Fitting a nanobody to a Streptomyces transferase

The surface our binder covers belongs to a 4'-phosphopantetheinyl transferase family protein from an unclassified Streptomyces. Its helices, strands and loops offer a mix of hydrophobic side chains, charged groups and exposed backbone. Every structure and every shift in binding below comes from computation, not measurement.

Target sequence: MLISSGLEFSLSYSGDLVLIGAASGPIGVDVEPAPQLEVAEQLAKSLHPAECEEVETALPEDRPAVFARLWARKEAYLKGLGTGLGRDAAADDVRGDLPGWCLTDLPVDSGYAAALAVGSTAPSTLLLHRALPG

Starting nanobody: QVQLQESGGGLVQAGGSLRLSCAASGNISEIRALGWYRQAPGKEREFVAAILSDYFKSYADSVKGRFTISRDNAKNTVYLQMNSLKPEDTAVYYCASLYYDYWGQGTQVTVSS

Computed backbone of the complex, before any changes:
Amino acid sequence: MLISSGLEFSLSYSGDLVLIGAASGPIGVDVEPAPQLEVAEQLAKSLHPAECEEVETALPEDRPAVFARLWARKEAYLKGLGTGLGRDAAADDVRGDLPGWCLTDLPVDSGYAAALAVGSTAPSTLLLHRALPG
Amino acid sequence: QVQLQESGGGLVQAGGSLRLSCAASGNISEIRALGWYRQAPGKEREFVAAILSDYFKSYADSVKGRFTISRDNAKNTVYLQMNSLKPEDTAVYYCASLYYDYWGQGTQVTVSS
């Protein structure tokens, strides 16, 4: 039994990967596979204009990975905020710093992107596990 | 291996509403991000809407404000609520995976004027 009434947690699954983050304040984590090229290009149009430009100026073979990175960062941030109803995916530019939030890319297997968002500079604990299909 | 099954299509008068469902089964890790496409007679298949999470949804300009995509994760089912339907929305609607090349068989939507 966990005795951590002061900790906040975030969980994300993708493929056989599991990402778990814990922090003393608001936290979000996300791990995503890169989508197919045509999908990455279409979905980029729903991002912040500067994020869309980053995807579109990348070489076609890189666009899925560029999109996945932005997507993982945005998901982590929105999860950490916890107020995602009505918040437009285009509203925030997650390529860089956001007021009151630290966004970090996390190393993961090729073909995936992962990110951490913490609502302060407070220490956080990350756990990446590979789950068996079951 | 993923199976996608659409339902909820039909005939409706202009201004009416329909709700499409896409039931997904198979490898659960491969059905996290789903979308809807449509193909009218004599036209290319076009994007309609996608849902990546409760926080990230995408819509084609032609349907923004009229269509809403949502998901019931417990049932692995994605919905497309279509309001204020127009004759130009007439098409076969397909559910598809955004990560992989999985497609449903399609459901016909016909909007009469």

Numbering runs sequentially along each chain. At the start, the binder's R32 in CDR1 meets the target's strands, CDR2 lies around target W71 and E75, and L98 and Y99 in CDR3 reach target P33, P35 and V39.

1. We first assess R32K with S53T, and predicted binding is stronger than that of the starting design. Binder K32 keeps arginine's hydrogen bond to the target's Y13 backbone but loses the one to V31 and the salt bridge with E32. T53 trades serine's hydrogen bond to target E75 for packing on W71, plausibly through its added methyl group. Neither change can take the credit alone, and both are carried forward.

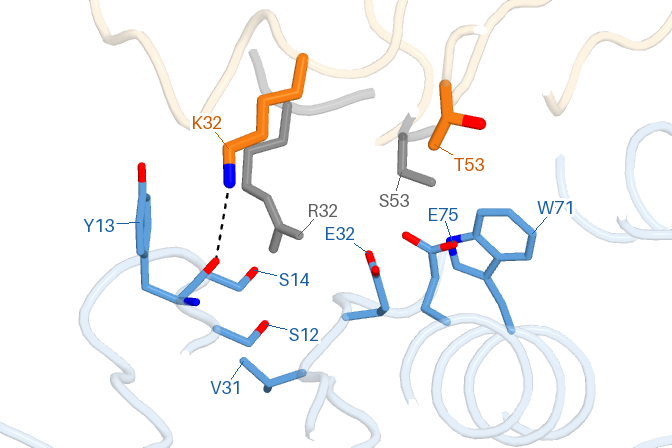
R32K and S53T near target Y13, E32, W71 and E75, with old side chains gray, new ones orange and target residues blue. In every panel, a dashed line is a polar contact in that particular model; the description keeps to bonds found in a majority of the models.

2. For mutant Y55G with F56L, predicted affinity is far lower than for the best design so far. In that design, binder Y55 rests against target W71 and L78 and hydrogen-bonds to E75, whereas glycine holds no lasting contact. The smaller L56 keeps target L43, S46 and W71 but lets go of L47 and A89.

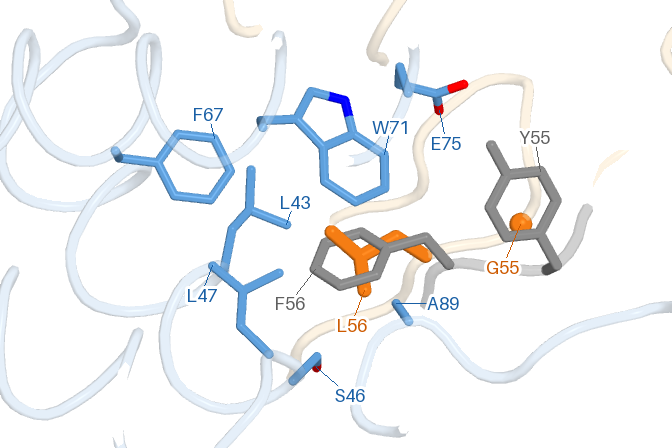
Y55G and F56L near target L47, W71, E75 and A89.

3. Assessed alone, Y55G is predicted to underperform the best design so far. Glycine only grazes target L85, and binder D54 now sits near the like-charged target E75. The tyrosine evidently matters here, and the steeper fall in mutant 2 suggests that F56L adds a cost in that pairing.

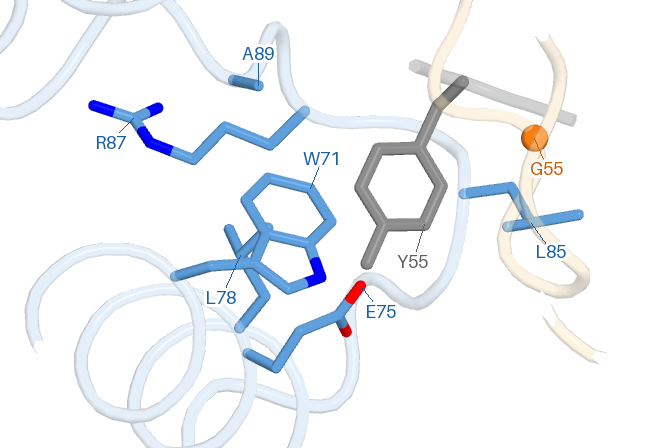
Y55G near target W71, E75, L78 and L85.

4. Now take A50M with S58Q: this mutant is expected to bind much worse. Beforehand, binder A50 just brushes target L43, and S58 hydrogen-bonds to the backbone of target Q42. The longer side chains may fit poorly, but the mutant cannot be placed reliably, so that remains a guess.

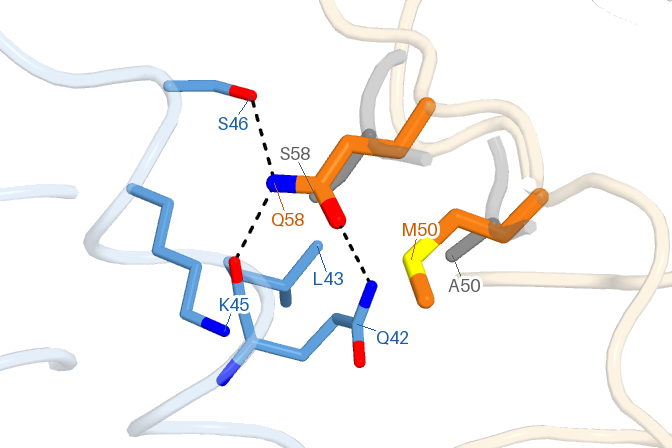
A50M and S58Q near target Q42, L43, K45 and S46.

5. The mutant with Y55S and Y99I is a weaker predicted binder than the best design so far. Serine replaces tyrosine's contacts with a hydrogen bond to the target's R87 backbone. I99 keeps target P33 and P35 while exchanging A34 for W71. Binder K32 gains a salt bridge to target E32, apparently too little to offset the losses.

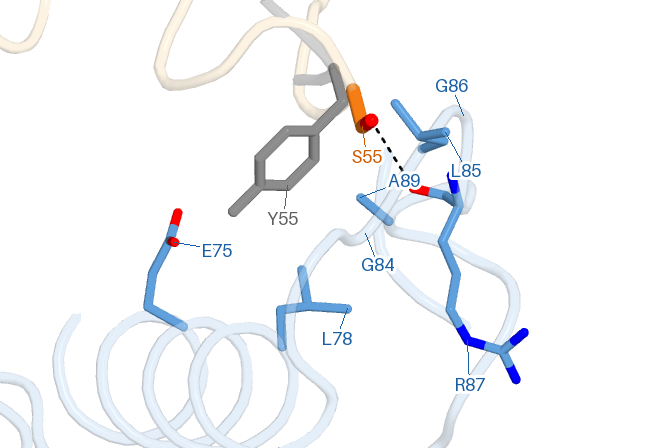
Y55S near target E75, L78 and R87.

6. Next we assess K32L with Y99I, whose computed binding is far weaker. Leucine's side chain cannot make lysine's hydrogen bond to the target's Y13 backbone, and isoleucine lacks the ring of binder Y99, which lies along target P33, A34 and P35. No dependable pose emerges to show new contacts.

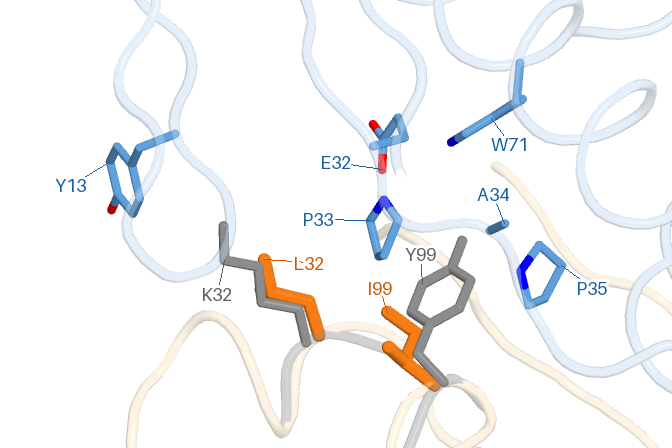
K32L and Y99I, laid onto the earlier design's pose, near target Y13, E32, P33 and P35.

7. For D54K with F56Y, predicted affinity is much lower. Binder D54 has no stable partner beforehand, while F56 nestles among target L43, S46, L47, W71 and A89. Either the reversed charge or a hydroxyl in that largely nonpolar patch could be responsible, but the mutant's placement is too uncertain to tell.

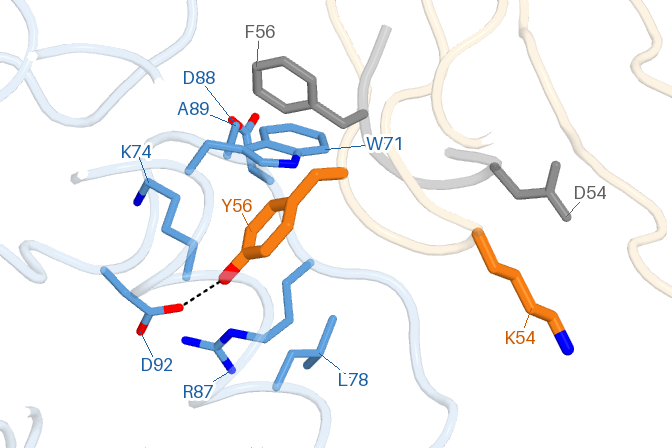
D54K and F56Y near target W71, K74, R87 and D92.

8. Assessed together, Y55R and L98Q are predicted to fall far short of the best design so far. They put a charge where binder Y55 meets target W71 and L78, and an amide where L98 meets target V39. Lost hydrophobic packing is a reasonable inference, though no reliable pose confirms it.

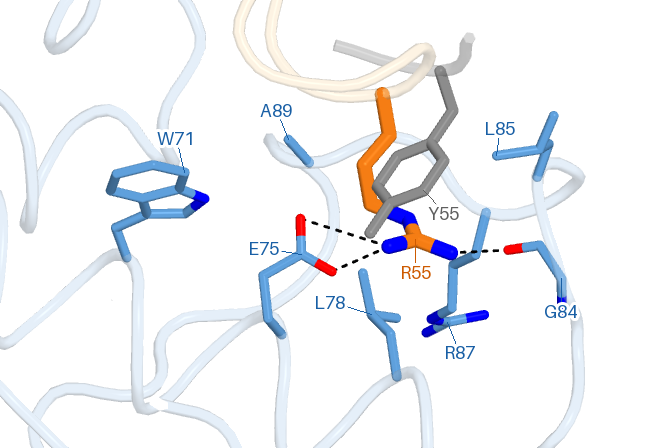
Y55R near target W71, E75 and L78.

9. Now take K57R with L98P: the mutant is expected to bind much worse. The backbone hydrogen bond from binder position 57 to target S46 fades to a glancing contact, while P98 still sits against target V39. Proline may strain the CDR3 backbone, but with gains elsewhere, the contacts do not explain so large a drop.

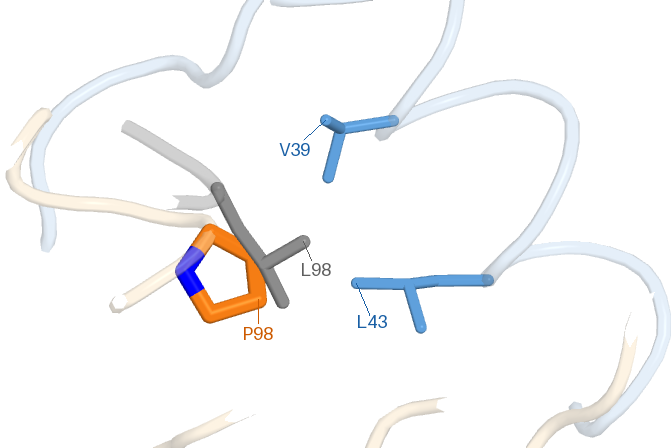
L98P near target V39 and L43.

10. The mutant with Y55W and F56L is a weaker predicted binder. Tryptophan keeps target W71 and reaches L85 and A89, but gives up L78 and the hydrogen bond to E75. L56 retains only target S46 and W71. A larger ring at 55 seemingly cannot repay these losses.

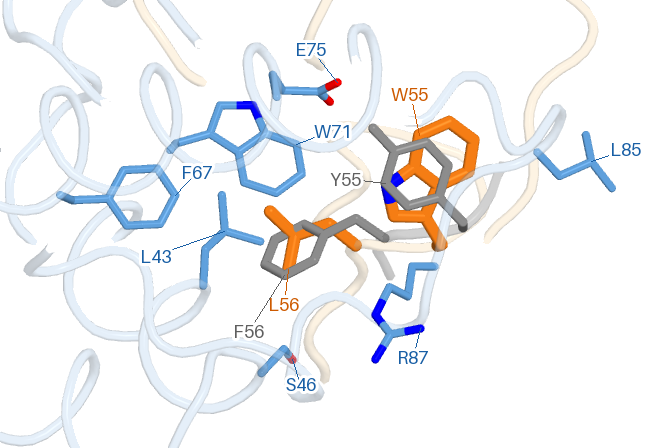
Y55W and F56L near target S46, W71, E75 and L85.

11. Here we assess A50L with D54W, and modelled binding is far weaker. Both changes add bulk where the binder makes little contact, with A50 only skimming target L43. The resulting pose is unreliable. Together with mutant 4, this hints at limited room around position 50, although neither isolates it.

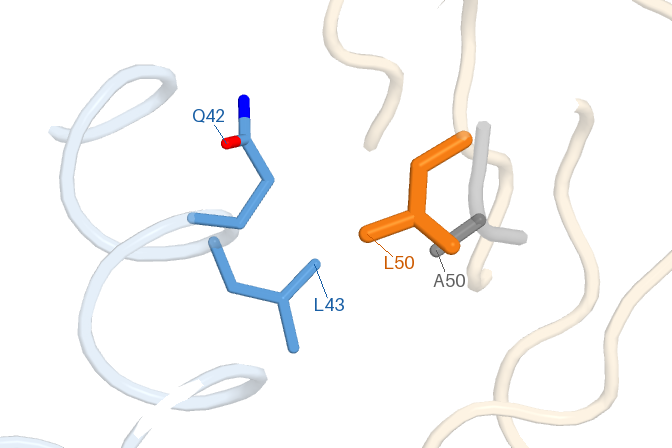
A50L near target Q42 and L43.

12. For L52S with F56L, predicted affinity is higher than for the best design so far. The binder shifts its pose. S52 gives up leucine's packing on target L43 and W71 and hydrogen-bonds to E75, a bond that binder Y55 loses. L56 now lies among target W71, K74, E75, L78, R87 and A89. Since F56L also appears in mutants 2 and 10, its value probably depends on context: a small, polar residue at 52 may let the loop settle differently. Both changes are carried forward.

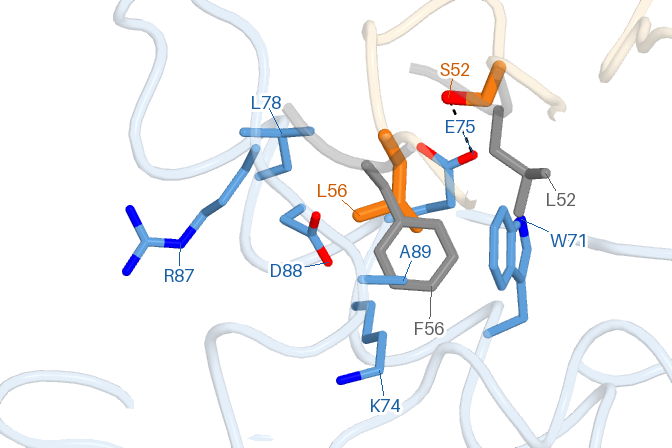
L52S and F56L, with the earlier binder laid onto the mutant's pose, near target W71, K74, E75 and L78.

13. Assessed on this new background, D54Y with L56Y is predicted to underperform. Y54 removes a negative charge near target D30 and E75 and hydrogen-bonds to K79. Y56 keeps most of leucine's neighbours and adds a hydrogen bond to target D92. Binder Y99 loses a hydrogen bond to target E32, but the contacts mostly look favorable and do not explain the result.

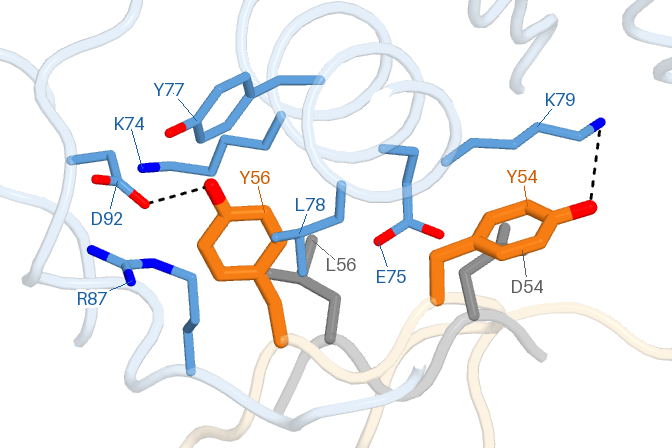
D54Y and L56Y near target K74, E75, K79 and D92.

14. Now take K32H with S52N: this mutant is expected to bind much worse. H32 hydrogen-bonds to target E32 but loses lysine's bonds to the Y13 and V31 backbone. N52 keeps target E75 and adds E32. Histidine, shorter and mostly neutral, may serve this acidic region poorly, though asparagine could share the blame.

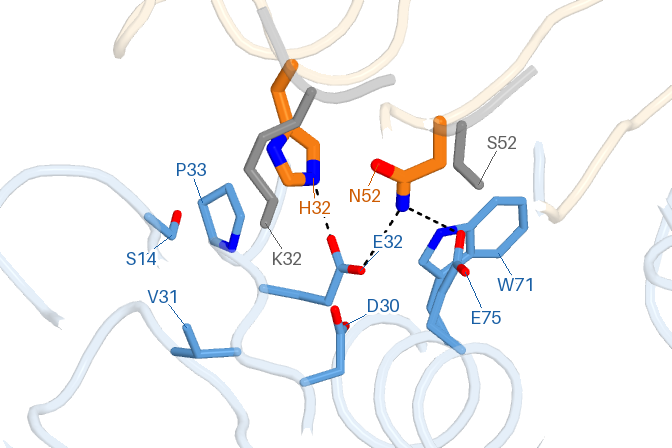
K32H and S52N near target D30, V31, E32 and E75.

15. The S58L mutant is a stronger predicted binder than the best design so far. Serine's hydrogen bond to target S46 gives way to packing against L43, S46 and W71. Leucine plausibly covers the patch that binder F56 occupied before the pose shifted. Binder K32 and K64 also gain salt bridges to target D30 and D88, respectively. The change is carried forward.

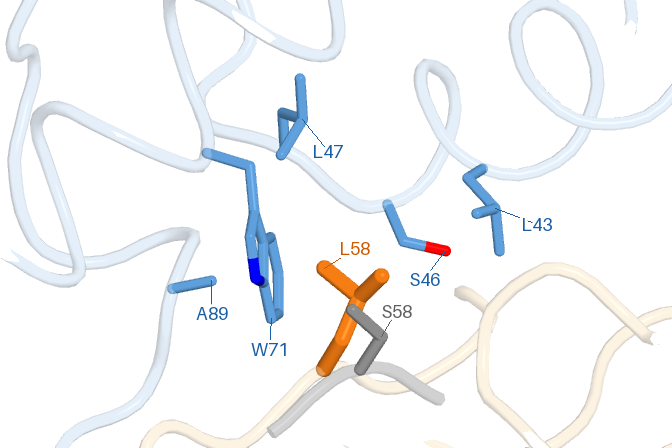
S58L near target L43, S46 and W71.

16. We next assess L56D, and its predicted binding is far weaker. Binder L56 fits against target W71, K74, E75, L78 and A89. Aspartate would bring a negative charge among nonpolar groups and close to E75, a likely penalty, although no trustworthy pose shows it.

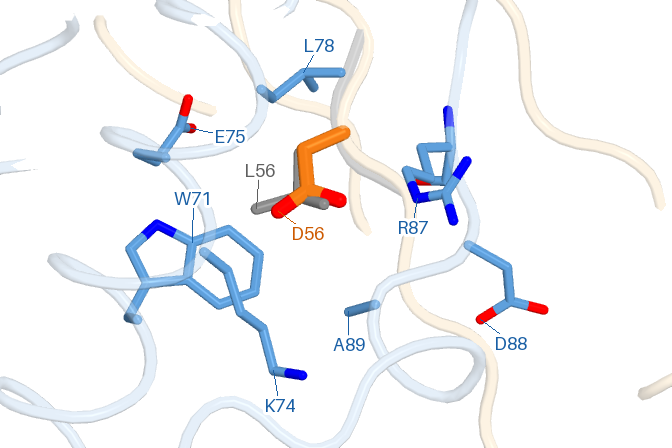
L56D, laid onto the earlier design's pose, near target W71, E75, L78 and A89.

The best design overall is mutant 15, carrying R32K, L52S, S53T, F56L and S58L. It is predicted to bind far better than the start, and its interface is modelled with confidence.

Final sequence: QVQLQESGGGLVQAGGSLRLSCAASGNISEIKALGWYRQAPGKEREFVAAISTDYLKLYADSVKGRFTISRDNAKNTVYLQMNSLKPEDTAVYYCASLYYDYWGQGTQVTVSS

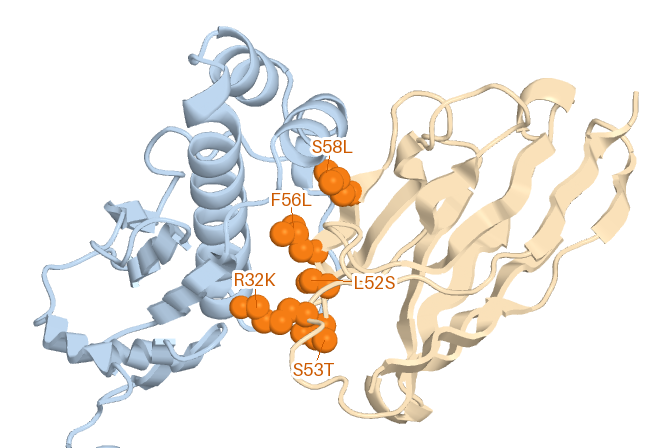
The whole final complex, with the target pale blue, the binder pale orange and side chains that differ from the start as orange spheres.

What does this target want? The predictions favor hydrophobic cover around its W71 and L43, supplied by binder leucines at 56, 58 and 98, with F47 against target Q42 and L43 and Y99 along target P33 to P35. Single changes support the leucines at 56 and 58 most directly. At the acidic edge, the predictions favor lysine at binder position 32, reaching target D30, E32 and nearby backbone, and a small hydrogen-bond donor at 52 for target E75. These preferences, like T53, rest on paired changes. Binder Y55 is worth keeping, though it is tested only before the pose shifts; afterwards it and K57 pair with the target's backbone at R87.

The predictions disfavor aspartate at binder position 56 and glycine at 55. Less certainly, they argue against tyrosine at 56, bulk at 50 or 54, leucine or histidine at 32, and glutamine or proline at 98. Extra contacts alone do not ensure better predicted binding, and a change that fails with one partner may succeed with another.